Biochemist: The target is a bacterial NIL domain-containing protein, possibly just one domain of it, and the binder is a nanobody.

Target: MAKLRMLITATAEQVKEPFLWRLGKDYNVVVNVKRANFTEDGGYAYVELEGSVEEIQRATAWLQTTGMIIEPEDRSLFPEQKPG

Starting nanobody: QVQLQESGGGLEQPGGSLRLSCATSGVDITKNDMGWYRQAPGKQRELVATFVLRNFALYADFVEGRFTISRDNAKNTVYLQMNGLRPEDTAVYYCHALEINRVLGTMREYWGQGTQVTVSS

Here is the predicted structure of the unmutated complex.
């Protein structure tokens, strides 16, 4: 099992599609939303996918077909504190 | 025409090393997800290592830190460095490309012919 964190950035048109719901429905992954902000002008979601590497591969491939900007976690861009 | 050609397989002793290569043409390995699968006799093909989101490497649990996927963009070649080889790593290893068409919203898979890796018991 693996985890992959990513930032998903959507335009006003793209936020009309329920892509978070589709991720959880169409792929055998757990979608954990760490932070999100969406308005009618677009927005972003910072999410973690948890599942098999194959299912994460399929899910991220689909996301890339949507035209949204998908950026995998970079610790310099998304500093995190490791819980003890 | 997408072409994937694996090489670098062979016979090794337990604990040995091999470097597999996948020479590519007709696909941009910097814009598509490239990976390695393997298939042992009588078993289903299984993922070994893959790039996702073009650049982020993921590994199957059984790899246990022994293998590393990499690529040389100037040579259009993807590699799998295999260290600490075990008899259970014996399989045909396949290069895999997942080509994403962002205009059509589709994707296509391509497979190489495979290279045999044999680790003596």
């Amino acid at each position: 099992m693996a985890k992959l964190r990513m930032l998903i950035t959507a335009t006003a048109e793209q936020v009309k599609e329920p892509f978070l719901w589709r991720l959880g429905k169409d792929y055998n992954v757990v979608v954990n939303v760490k932070r999100a902000n969406f308005t009618e002008d677009g927005g972003y979601a910072y999410v973690e996918l948890e599942g098999s590497v194959e299912e994460i591969q399929r899910a991220t491939a689909w996301l890339q077909t949507t035209g949204m900007i998908i950026e995998p976690e970079d610790r310099s861009l998304f500093p995190e504190q490791k819980p003890g | 025409q997408v072409q994937l050609q694996e090489s670098g397989g062979g016979l090794e002793q337990p604990g040995g090393s091999l470097r597999l290569s996948c020479a590519t043409s007709g696909v941009d390995i910097t814009k598509n997800d490239m990976g390695w699968y393997r298939q042992a006799p009588g078993k289903q093909r299984e993922l070994v290592a893959t790039f996702v989101l073009r650049n982020f490497a993921l590994y199957a649990d059984f790899v246990e830190g022994r293998f590393t996927i990499s690529r040389d963009n100037a040579k259009n070649t993807v590699y799998l460095q295999m260290n600490g080889l075990r008899p259970e790593d014996t399989a045909v290893y396949y290069c895999h490309a997942l080509e994403i068409n962002r205009v059509l919203g589709t994707m296509r898979e391509y497979w190489g012919q495979g290279t045999q890796v044999t680790v003596s018991s």

Where is the site?

Structural biologist: Mainly on a target helix running through V53, Q57, A61 and T65, with strand residues L4, I70 and P72 nearby. Numbering is sequential along each chain, not by an antibody scheme. All binding verdicts here come from scoring predicted structures, so neither structures nor outcomes are measured.

Biochemist: The first mutant has N55→D and F56→Y in the nanobody's CDR2. Is that bad news for binding?

Structural biologist: No, the prediction improves, making it the current lead. Position 55 has no stable contact before or after. Y56 lies against the target's L4 and P72 as phenylalanine does, and binder L53 gains contact with target M6. Neither change can be credited separately.

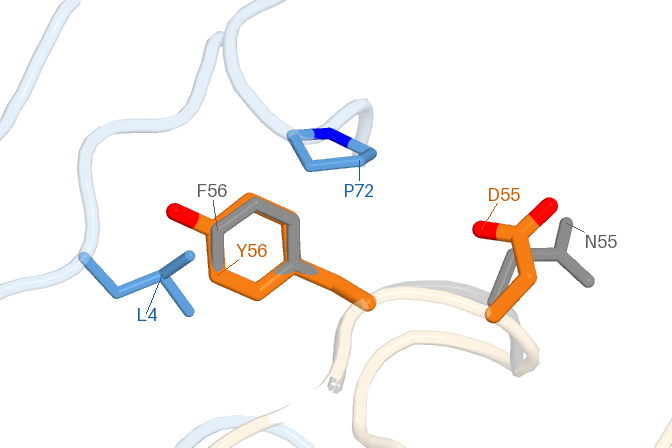
F56→Y and N55→D with target L4 and P72, showing old side chains in gray, new ones in orange and target residues in blue. Throughout, dashed lines are the polar contacts of just the one model drawn; some don't hold up in repeat predictions, and the text doesn't count them.

Biochemist: Up, down or flat after L58→I in CDR2 and G105→L in CDR3?

Structural biologist: Down, as predicted. I58 keeps leucine's contacts with target V53 and I56, and L105 rests on target T65, which glycine only grazes. But binder T50 loses its hydrogen bond to target Q57, perhaps outweighing the added packing.

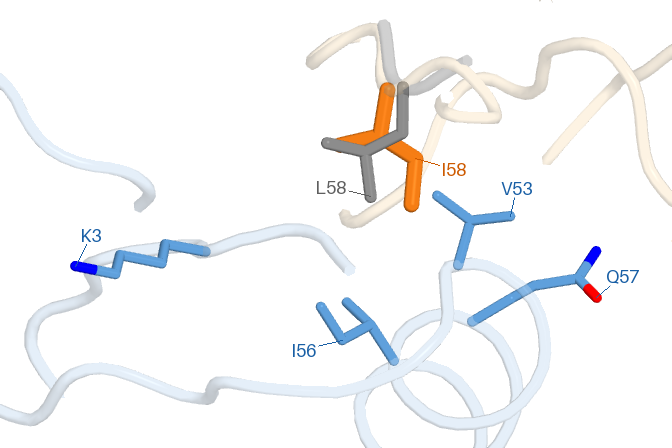
L58→I with target V53, I56 and Q57.

Biochemist: Where does T50→I in CDR2 with R102→Y in CDR3 land relative to the current lead?

Structural biologist: Below it in predicted binding. Y102 leans on target Q64, which arginine only brushes. I50 contacts target V53 and Q57 but has no hydroxyl for threonine's hydrogen bond to Q57. That is a plausible cost, though either change could be responsible.

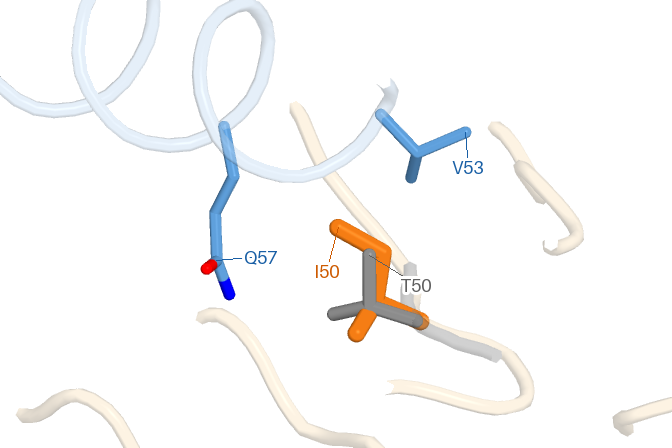
T50→I with target V53 and Q57.

Biochemist: Is T106→S in CDR3 bad news?

Structural biologist: Neither good nor bad, by the prediction. Both residues only skim target T65, so the missing methyl probably has little to do.

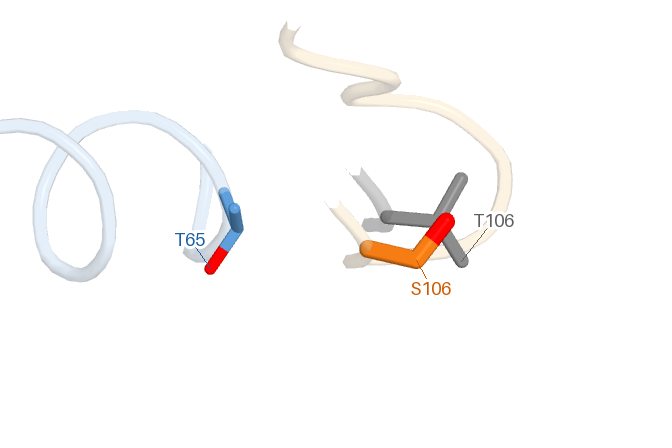
T106→S with target T65.

Biochemist: Up, down or flat with V52→I in CDR2?

Structural biologist: Predicted binding goes up, and this becomes the current lead. Isoleucine still sits against target Q57, but its extra carbon may reseat the loops. Binder L53 gains a backbone hydrogen bond to target R75, while binder R102 and M107 settle against target Q64 and T65. Binder Y37's hydrogen bond to Q57 and L53's contact with M6 disappear.

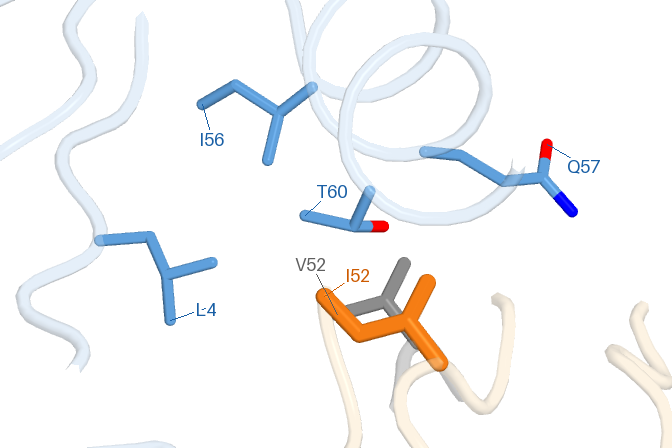
V52→I with target I56, Q57 and T60.

Biochemist: Where does D55→E in CDR2 land?

Structural biologist: Far below the current lead in the prediction. D55 by now forms a salt bridge with target R75, whereas glutamate finds no lasting partner. Binder L53 also loses its hold on R75 and T60, although binder Y37 regains its bond to Q57 and I52 adds contacts. The charge is unchanged, so side-chain length seems to matter.

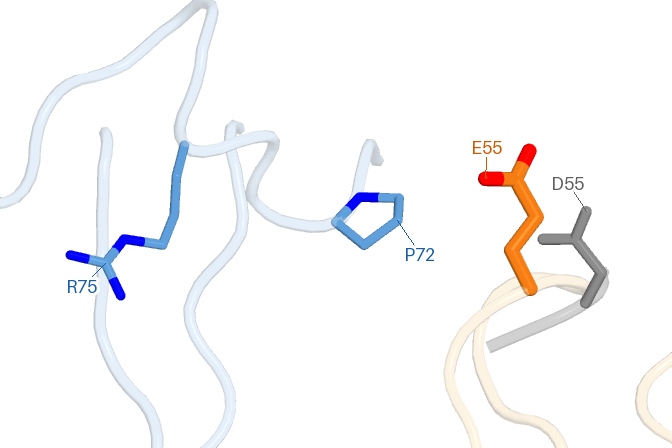
D55→E with target P72 and R75.

Biochemist: Are I52→Q and R54→A, both in CDR2, bad news?

Structural biologist: Yes, the prediction is far worse, with no reliable binding arrangement to inspect. In the current lead, I52 rests on target Q57 and R54 lies near the similarly positive target R75. Making position 52 polar may undermine the loop's seating, but the changes aren't separated.

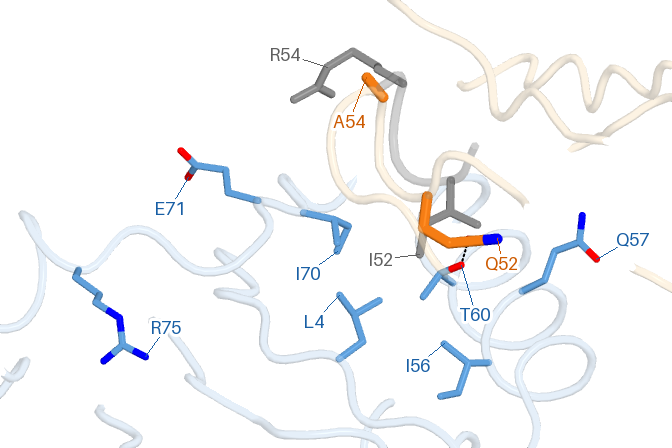
I52→Q and R54→A with target Q57, E71 and R75.

Biochemist: Up, down or flat for E109→D in CDR3?

Structural biologist: Up in the prediction, so it is carried forward. Both acids form a salt bridge with target R58, and binder M107 loses contact with target T65. The shorter side chain may hold the bridge with less flexibility, but the contacts alone don't explain the gain.

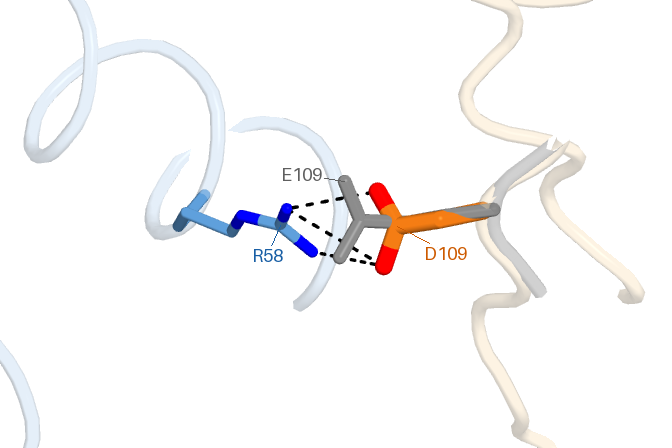
E109→D with target R58.

Biochemist: Where does R54→H in CDR2 land?

Structural biologist: On par, as modelled, so arginine stays. It forms a salt bridge with target E71 but also sits near R75, while histidine makes no persistent contact. Losing an attraction and a repulsion together may cancel out.

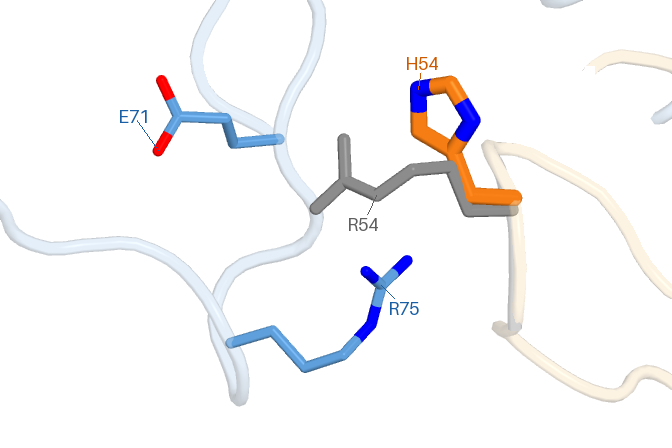
R54→H with target E71 and R75.

Biochemist: Is M34→V in CDR1 with R108→Q in CDR3 bad news?

Structural biologist: No, predicted binding improves, and both join the current lead. Neither position contacts the target consistently, before or after, so the effect looks indirect. Binder D33 and Y37 gain hydrogen bonds to target Q57, and binder L47 gains a backbone hydrogen bond to target E54. Meanwhile T50 gives up its bond to Q57, and R102 its packing against Q64.

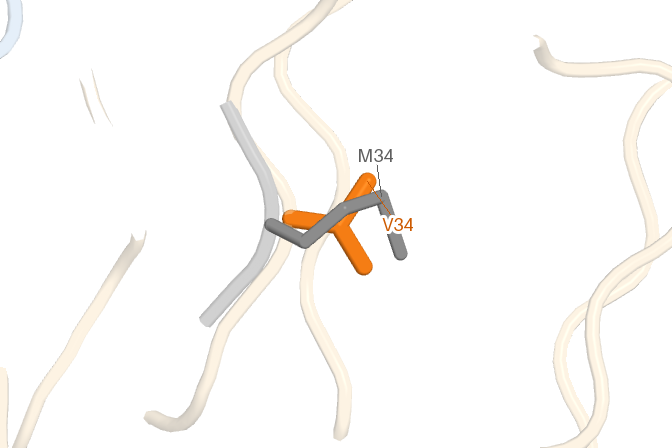
M34→V, with no target residue near enough to draw.

Biochemist: Up, down or flat after Y56→L in CDR2?

Structural biologist: Flat, by the prediction, so tyrosine stays. Leucine keeps target P72 and trades target L4 for R75. An aromatic ring appears optional if another hydrophobic group covers the proline.

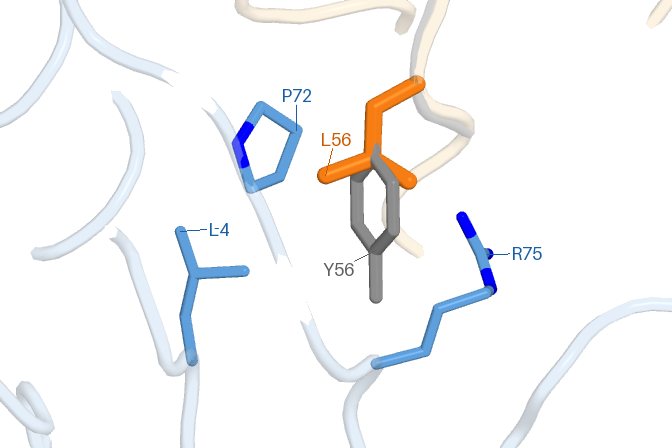
Y56→L with target L4, P72 and R75, the old binder laid onto the new pose.

Biochemist: Where does T50→L in CDR2 land?

Structural biologist: Below the current lead in predicted binding. Leucine reaches target V53 as well as Q57, and binder R102 regains packing on Q64. But the binder's framework loses Y37's hydrogen bond to Q57, L47's contact with Q57 and L47's backbone bond to E54. Threonine is no longer hydrogen bonding here, so bulk seems the likelier problem, which could apply to isoleucine too.

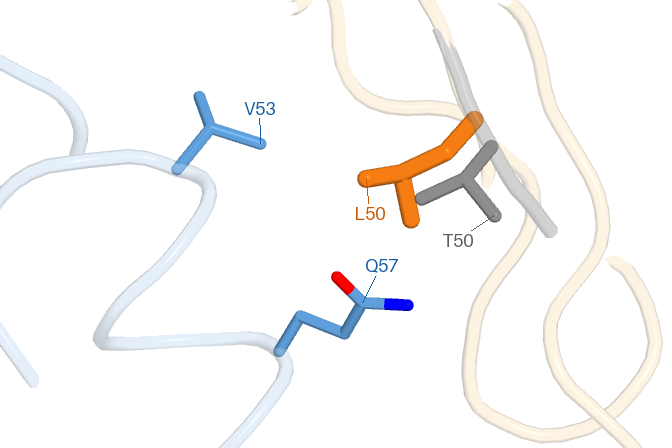
T50→L with target V53 and Q57.

Biochemist: Is Y56→N in CDR2 with R102→T in CDR3 bad news?

Structural biologist: Yes, predicted binding falls sharply. N56 still touches target L4 and P72, but a small polar amide is probably a poor match for them. T102 only grazes target Q64 and T65, where arginine hydrogen bonds to Q64. The framework bonds from Y37 and L47 vanish too, despite new contacts from binder I52 and R54. The blame can't be divided.

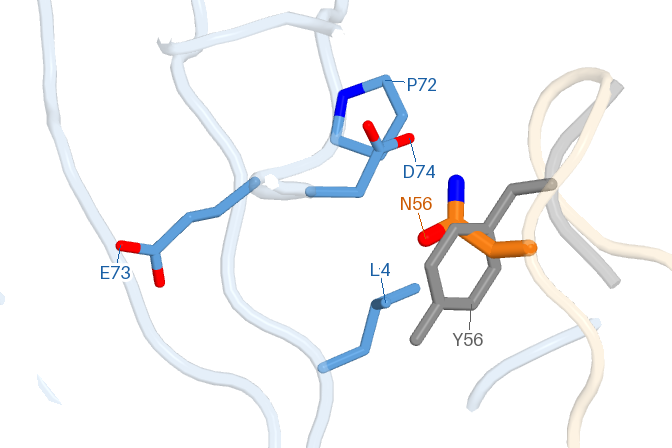
Y56→N with target L4, P72, E73 and D74.

Biochemist: Up, down or flat with N101→S in CDR3?

Structural biologist: Predicted flat, so it isn't kept. Either residue hardly reaches target T65. Binder R102 exchanges its hydrogen bond to Q64 for contact with target G67, suggesting that bond is replaceable.

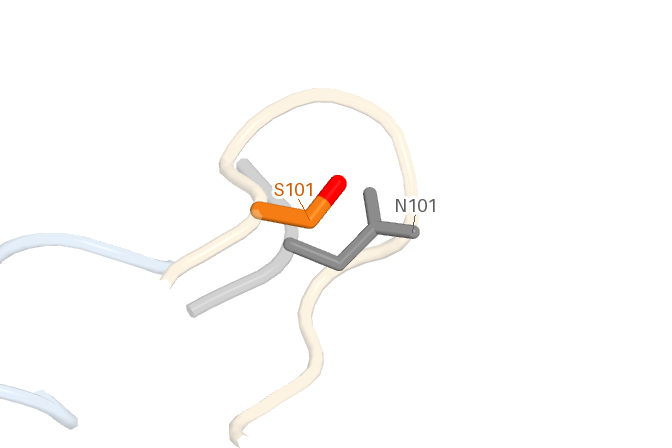
N101→S, with no target residue within drawing range.

Biochemist: Where does the reversal Q108→R in CDR3 land?

Structural biologist: Level with the current lead in the prediction, and glutamine stays. Neither side chain engages the target steadily. This points to M34→V as the source of the earlier paired gain, perhaps through altered packing inside the nanobody.

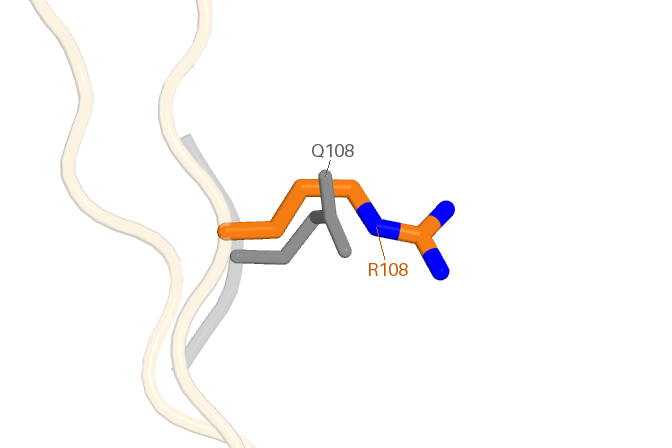
Q108→R, with no target residue close enough to show.

Biochemist: Is Y59→L in CDR2 bad news?

Structural biologist: Neither good nor bad, as computed, so tyrosine stays. Both residues just brush target V53, and binder L58 picks up contact with Q57 without evident benefit.

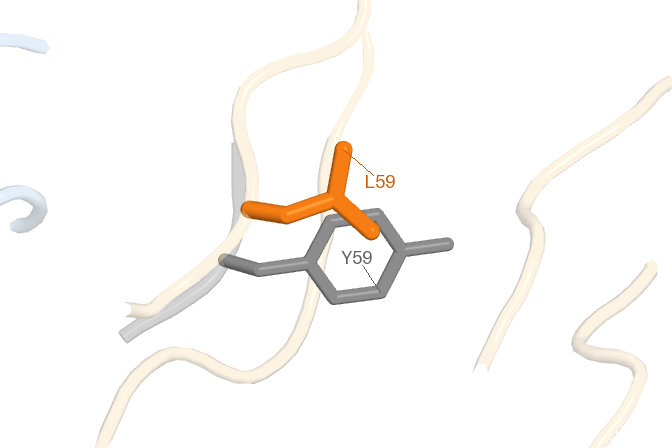
Y59→L, with no target residue near enough to appear.

Biochemist: Which design is best overall?

Structural biologist: The one carrying M34→V, V52→I, N55→D, F56→Y, R108→Q and E109→D. Its predicted binding is far better than the starting nanobody's, and its interface is modelled with confidence.

Final nanobody: QVQLQESGGGLEQPGGSLRLSCATSGVDITKNDVGWYRQAPGKQRELVATFILRDYALYADFVEGRFTISRDNAKNTVYLQMNGLRPEDTAVYYCHALEINRVLGTMQDYWGQGTQVTVSS

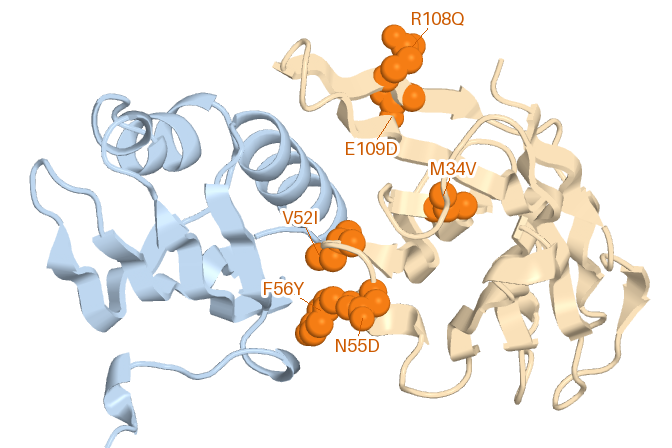
The whole final complex, with the target pale blue, the binder pale orange and side chains that differ from the start as orange spheres.

Biochemist: So what does this target want from a binder?

Structural biologist: The predictions favor a close fit around target Q57, with hydrogen bonds from binder D33 and Y37, isoleucine at 52 and a compact threonine at 50. Valine at binder position 34 seems to help indirectly.

Hydrophobic binder side chains cover the surrounding surface: L47 and L58 on target V53, L53 on T60, I70 and P72, and L98, I100 and M107 around A61. At binder position 56, tyrosine or leucine suits target P72. Among the polar contacts, aspartate is favored over glutamate both at binder 109, facing target R58, and at binder 55, near target R75.

The predictions argue against bulkier hydrophobic residues at 50 and a longer acid at 55. Polar replacements at 52 or 56 and the loss of R102 also look risky, though these appear only in paired changes. The substitutions at binder 54, 59, 101, 106 and 108, taken singly, make little predicted difference, and added packing appears not to pay when it disturbs the hydrogen bonds around target Q57.